The target is a peroxiredoxin family protein from Kaistella carnis.

Target sequence: MSCKIILKNAAISALIFGSSWCSACPEELLQISGLYSKWKEQGVEVVFVSLDTDAEVFKKFVDRFPFISISDYKKWESPAVKNYHIFETPTIFLLDKNRKIILRPNDAKQLDSWIDFYLIKGNQ

Starting nanobody, numbered sequentially along its chain: DVQLQASGGGSVQAGGSLRLSCVASQNIPDDGVVGWYRQVPGSQRERVALILDGRTAYAGSVEGRFTISRDNAKNSIYLQMNNLKPEDSAVYYCRAKFGNDYWGQGTQVTVSS

All structures and binding effects here are predictions from scoring modelled interfaces, not measurements.

## Variant 1

Problem: What does Leu52→Phe, in the binder's CDR2 loop, do to the starting design?

Solution: It is predicted to impair binding severely, so the starting design remains the current lead. Leu52 rests against the target's helical residues Ser113, Trp114 and Phe117. With phenylalanine, no reliable binding arrangement emerges, perhaps because a rigid ring fits poorly there.

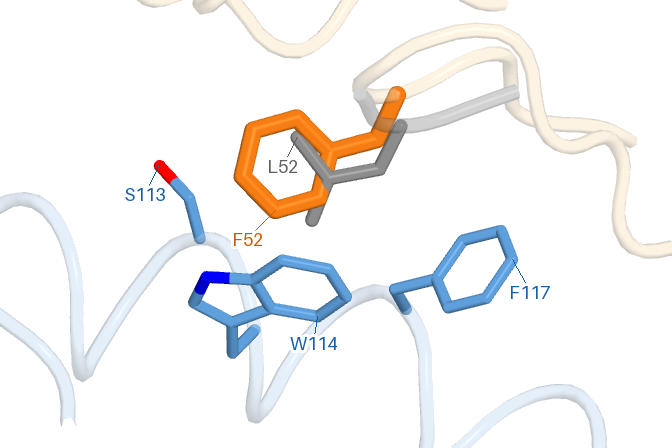
Leu52→Phe, with the old side chain in gray, the new one in orange, and target Ser113, Trp114 and Phe117 in blue. Only one of the repeated predictions is pictured each time, with dashes for its possible hydrogen bonds; the text follows the consensus of the predictions, so the two can differ.

## Variant 2

Problem: How does Leu52→Lys fare at the same position?

Solution: This variant is predicted to bind far more tightly and becomes the current lead. Lys52 keeps leucine's contacts and adds a hydrogen bond to target Ser113, while binder Val33 gains contact with target Phe117. Lysine's flexible carbon chain probably preserves the packing while bringing its amino group to a polar partner.

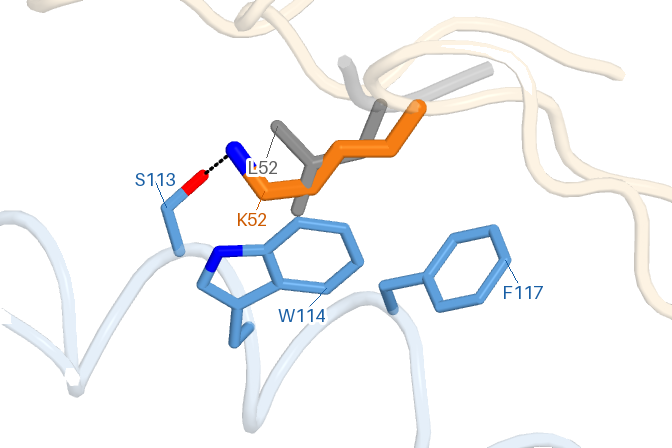
Leu52→Lys beside target Ser113, Trp114 and Phe117.

## Variant 3

Problem: What follows from reversing a CDR2 charge with Asp53→Arg?

Solution: The mutation is expected to reduce affinity sharply and is dropped. Either side chain lies against target Trp114, and the binder even gains a hydrogen bond from Asp31 to target Gln110 and a salt bridge from Glu63 to target Lys121. These contacts do not explain the loss. Crowding of positive charge near binder Lys52 and Arg55 is one possibility.

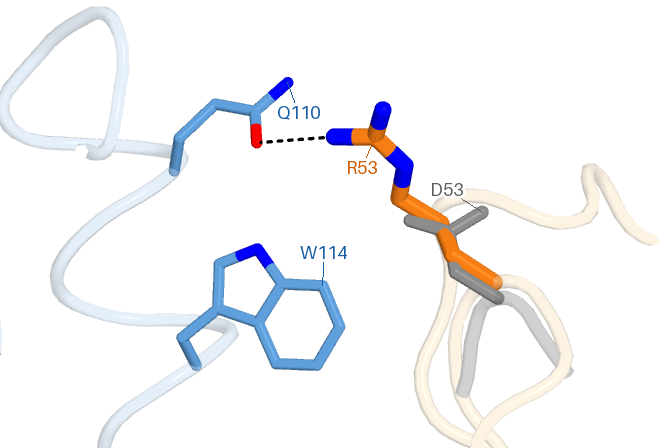
Asp53→Arg with target Gln110 and Trp114.

## Variant 4

Problem: What is the effect of Tyr58→Phe/Ala59→Phe at the end of CDR2?

Solution: The pair is far inferior by the score and is not kept. Both original residues graze target Ile120, and Ala59 also brushes target Gln124. The variant cannot be placed on the target with confidence. The lost hydroxyl, the added bulk or both could be responsible.

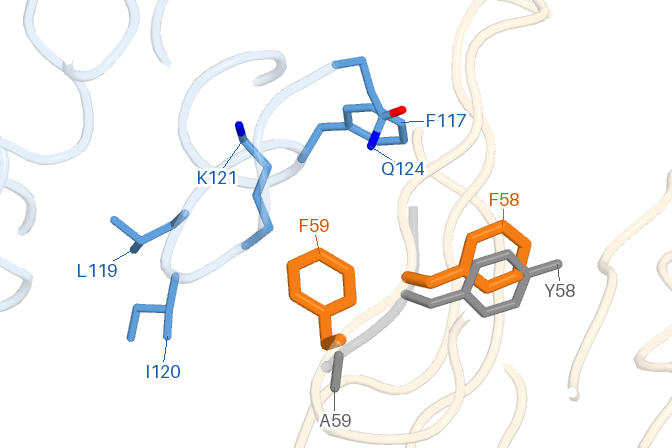
Tyr58→Phe/Ala59→Phe near target Phe117, Leu119, Ile120, Lys121 and Gln124.

## Variant 5

Problem: Lys97→Arg exchanges one positive side chain for another in CDR3. What happens?

Solution: It is expected to enhance affinity, and the variant becomes the current lead. In the previous lead, Lys97 sits near the like charge of target Lys38. Arg97 instead forms salt bridges with target Asp112 and Asp116 and lies against the latter. Its broad guanidinium group seems better suited to these acids, which sit about a helical turn apart.

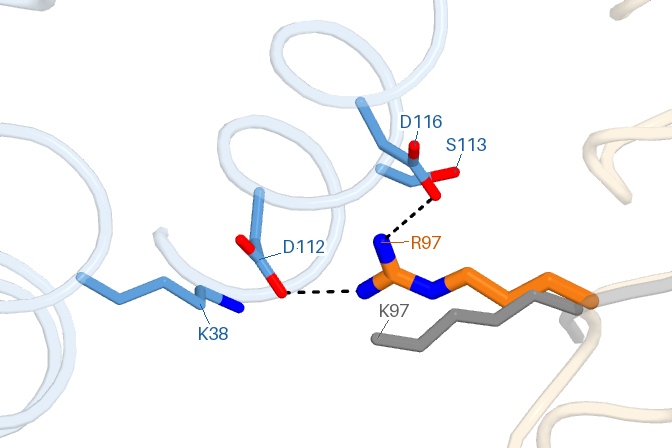
Lys97→Arg among target Lys38, Asp112, Ser113 and Asp116.

## Variant 6

Problem: What does removing a CDR2 side chain through Asp53→Gly do?

Solution: Predicted binding is essentially unchanged, and the current lead keeps Asp53. Glycine only skims target Trp114, against which aspartate rests, and binder Val33 loses contact with target Phe117. Neither contact appears essential.

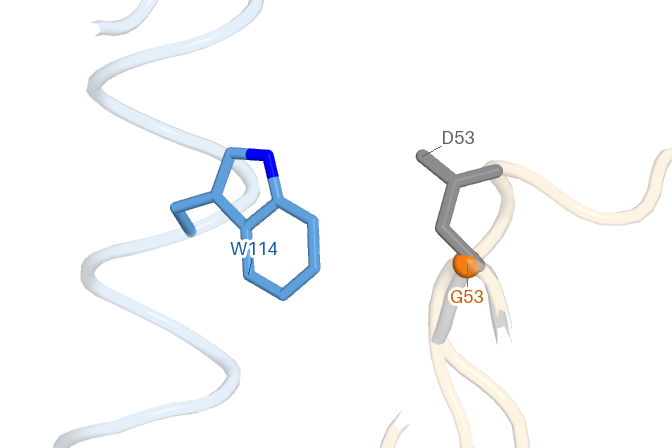
Asp53→Gly next to target Trp114.

## Variant 7

Problem: How does the binder respond to Ile51→Leu, which shifts a side-chain branch in CDR2?

Solution: It is predicted to bind much more weakly, so Ile51 stays. Both residues make only marginal contact with target Phe117. Binder Val33 loses its contact with that ring, but the same loss is tolerated in variant 6, so the contacts leave this result unexplained. Isoleucine may help hold the loop in shape.

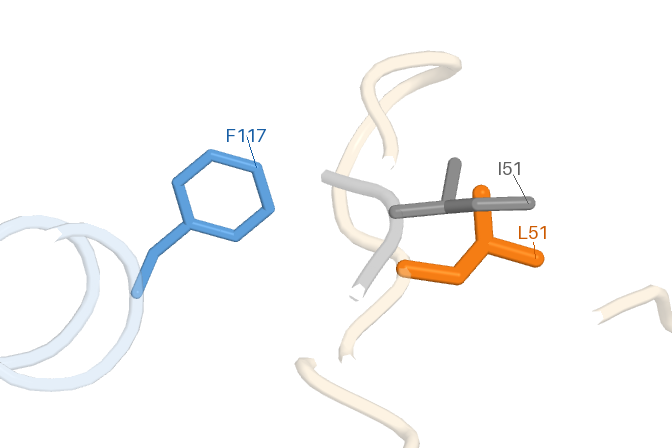
Ile51→Leu near target Phe117.

## Variant 8

Problem: What comes of placing an aromatic ring in CDR2 with Leu50→Tyr?

Solution: The mutation is predicted to impair binding greatly and is discarded. Leu50 nestles against target Phe117 and Ile120, whereas the tyrosine variant has no dependable bound position. This hydrophobic patch may lack room for a larger side chain with a polar tip.

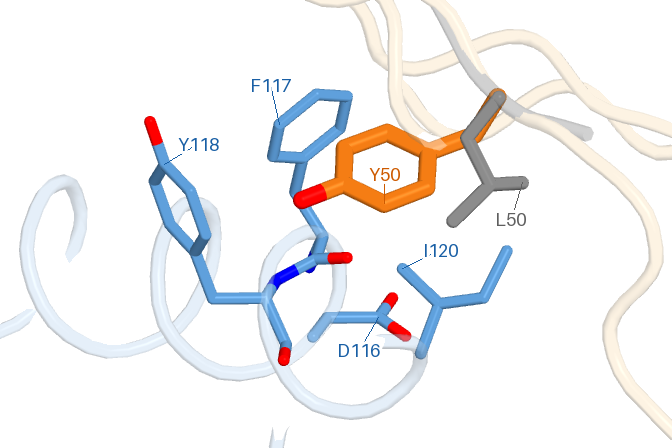
Leu50→Tyr overlaid on the earlier design's pose, with target Asp116, Phe117, Tyr118 and Ile120.

## Variant 9

Problem: How does Lys52→Arg/Arg97→Asn, spanning CDR2 and CDR3, compare with the current lead?

Solution: It is far inferior by the score, and neither mutation is kept. In the lead, Lys52 hydrogen-bonds to target Ser113, and Arg97 pairs with target Asp112 and Asp116. The variant yields no trustworthy complex. Neutral asparagine cannot form those salt bridges, and arginine may be too bulky at 52, but the effects cannot be separated here.

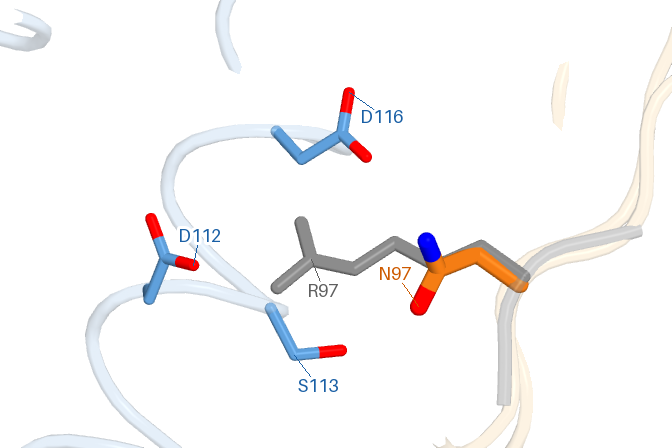
Arg97→Asn overlaid on the earlier design's pose, with target Asp112, Ser113 and Asp116.

## Variant 10

Problem: What results from Tyr58→Asp/Arg97→Leu in the same two loops?

Solution: The pair is expected to reduce affinity steeply, so the current lead stands. Tyr58 lightly touches target Ile120 and Lys121, while Arg97 engages the target's aspartates. After the mutations, the binder's placement is uncertain. Leucine plausibly suits those acids poorly, though the new charge at 58 may share the blame.

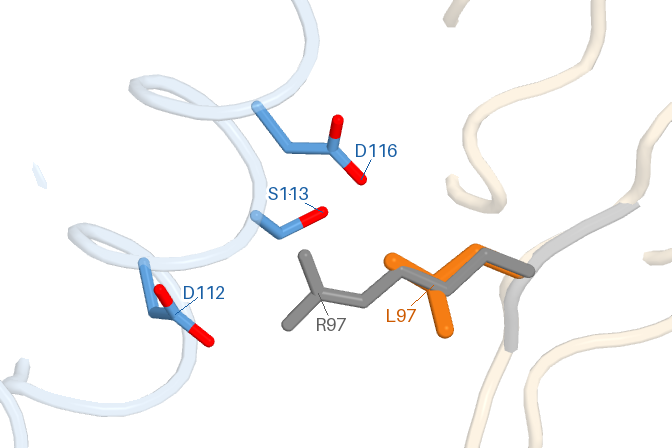
Arg97→Leu superimposed on the earlier design's pose, with target Asp112, Ser113 and Asp116.

## Variant 11

Problem: What does trading a charge for a ring in CDR2, Arg55→Tyr, do?

Solution: The variant is predicted to bind more weakly and is set aside. Arg55 lies against target Leu103, Trp114 and Phe117 and hydrogen-bonds to target Tyr118. Tyrosine retains only the Trp114 and Phe117 contacts, suggesting that arginine's reach and polar tip add something beyond covering the rings.

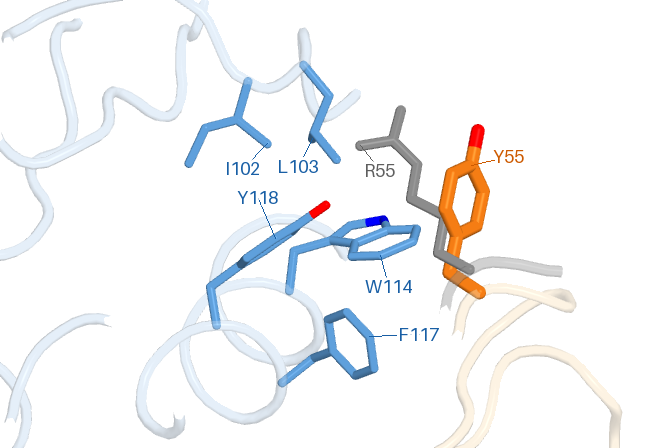
Arg55→Tyr with target Ile102, Leu103, Trp114, Phe117 and Tyr118.

## Variant 12

Problem: How does a small polar residue in CDR3, Arg97→Ser, perform?

Solution: It is predicted to impair binding heavily, and Arg97 is retained. Serine is too short and lacks the charge to replace the salt bridges to target Asp112 and Asp116, and no convincing complex is found. Losing this arginine is thus costly by itself, and probably contributes to the results of variants 9 and 10.

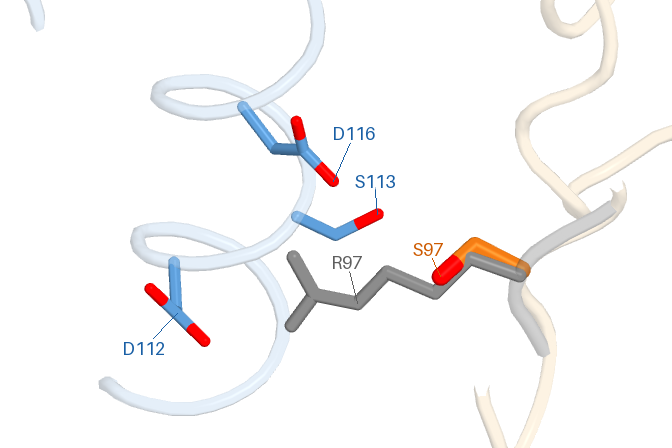
Arg97→Ser laid over the earlier design's pose, with target Asp112, Ser113 and Asp116.

## Variant 13

Problem: What is the joint effect of Asp53→Glu/Asp101→Ile, in CDR2 and CDR3 respectively?

Solution: The pair is predicted to improve binding, and both mutations enter the current lead. Glu53 rests on target Trp114 as aspartate does, and binder position 101 has no consistent target contact before or after. Binder Arg97 gains contact with target Ser113 but loses its salt bridge to target Asp116. These shifts do not clearly explain the gain, and neither mutation can be credited alone.

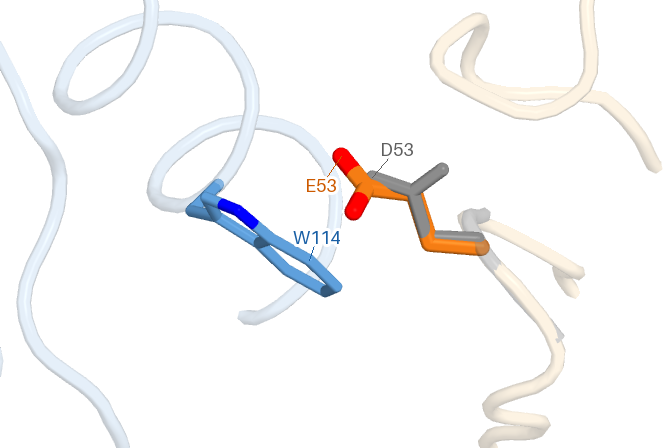
Asp53→Glu beside target Trp114.

## Variant 14

Problem: What happens with Arg95→His in CDR3?

Solution: This mutation is expected to reduce affinity greatly and is not adopted. Arg95 forms a salt bridge with target Asp116, whereas histidine makes no lasting contact. Binder Arg97 also loses its packing against target Ser113. Shorter and mostly neutral, histidine probably cannot supply the reach or the charge.

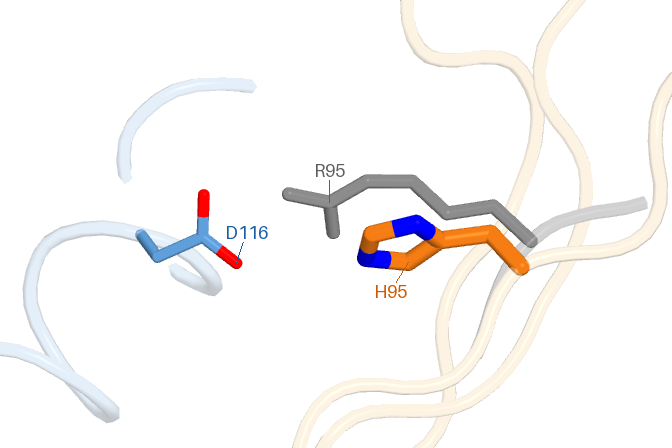
Arg95→His with target Asp116.

## Variant 15

Problem: How do the adjacent CDR2 mutations Leu50→Phe/Ile51→Lys fare?

Solution: By the score they are far inferior, leaving the current lead in place. Leu50 sits against target Phe117 and Ile120, with Ile51 just brushing Phe117, but the variant's binding mode is unresolved. Either mutation could be harmful, since variants 7 and 8 show that each position is sensitive.

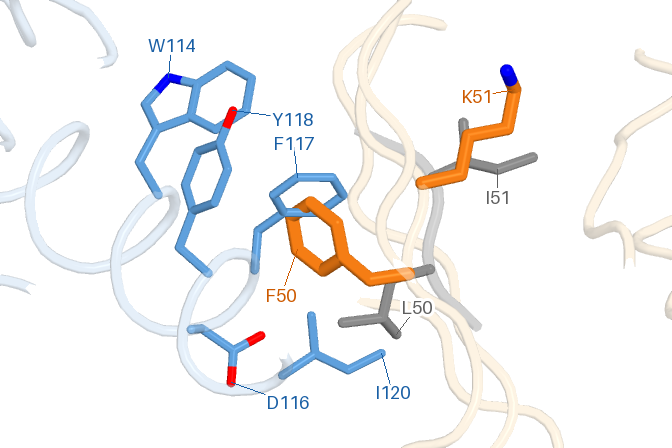
Leu50→Phe/Ile51→Lys overlaid on the earlier design's pose, with target Trp114, Asp116, Phe117, Tyr118 and Ile120.

## Variant 16

Problem: What does removing a CDR1 charge with Asp31→Thr do?

Solution: Expected affinity stays about the same, and the current lead keeps Asp31. Both residues only graze target Ser113, so this position likely contributes little at the edge of the interface.

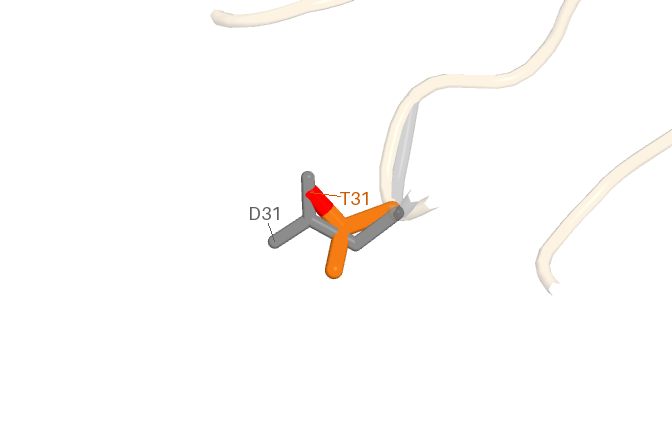
Asp31→Thr, with no target residue close enough to be drawn.

## Variant 17

Problem: What does Arg97→Ser do now that the binder carries Glu53 and Ile101?

Solution: The variant is again predicted to bind far more weakly, and Arg97 stays. Arginine lies along target Asp112, Ser113 and Asp116 and forms a salt bridge with Asp112, while serine scarcely reaches Asp116. The need for length and charge here appears to hold in both backgrounds.

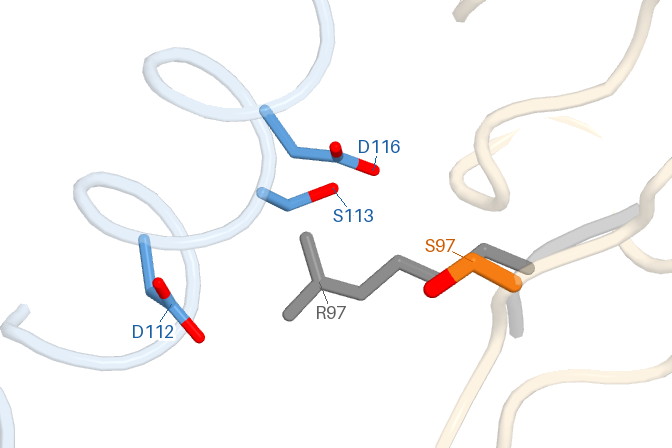
Arg97→Ser with target Asp112, Ser113 and Asp116.

## What the predictions favor

The best design overall is variant 13, which carries Leu52→Lys/Asp53→Glu/Lys97→Arg/Asp101→Ile. It is predicted to bind far more tightly than the starting design, through a confidently modelled interface.

Final sequence: DVQLQASGGGSVQAGGSLRLSCVASQNIPDDGVVGWYRQVPGSQRERVALIKEGRTAYAGSVEGRFTISRDNAKNSIYLQMNNLKPEDSAVYYCRARFGNIYWGQGTQVTVSS

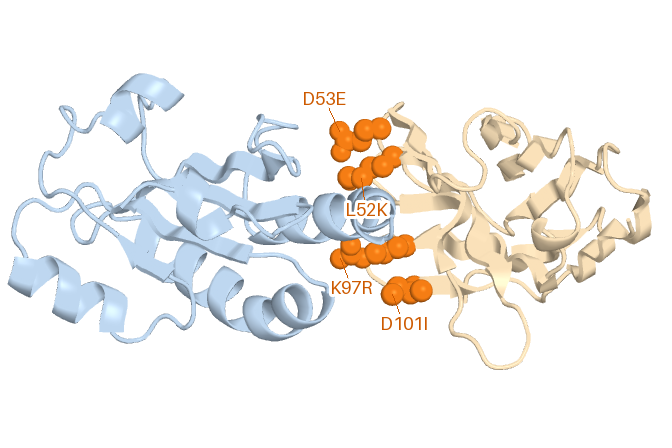
The whole final complex, with the target in pale blue, the binder in pale orange and the side chains that differ from the start as orange spheres.

The predictions favor long, positive side chains facing the target's helical acids. Binder Arg97 pairs with target Asp112, while binder Arg95 and framework Arg47, which no variant tests, pair with target Asp116.

On the neighboring hydrophobic surface, they favor aliphatic or flexible side chains. Binder Leu50 covers target Phe117 and Ile120. Binder Lys52 and Arg55 lie across target Trp114 and Phe117, with Lys52 hydrogen-bonding to target Ser113, and Arg55 to target Tyr118 and the backbone of target Ile102. In the binder, Ile51 is worth keeping despite its slight contact, and Glu53 and Ile101 are supported only as a pair.

The predictions disfavor aromatic rings at binder positions 50, 52 and 55, paired phenylalanines at 58 and 59, arginine at 53, and shorter, uncharged replacements for Arg95 or Arg97.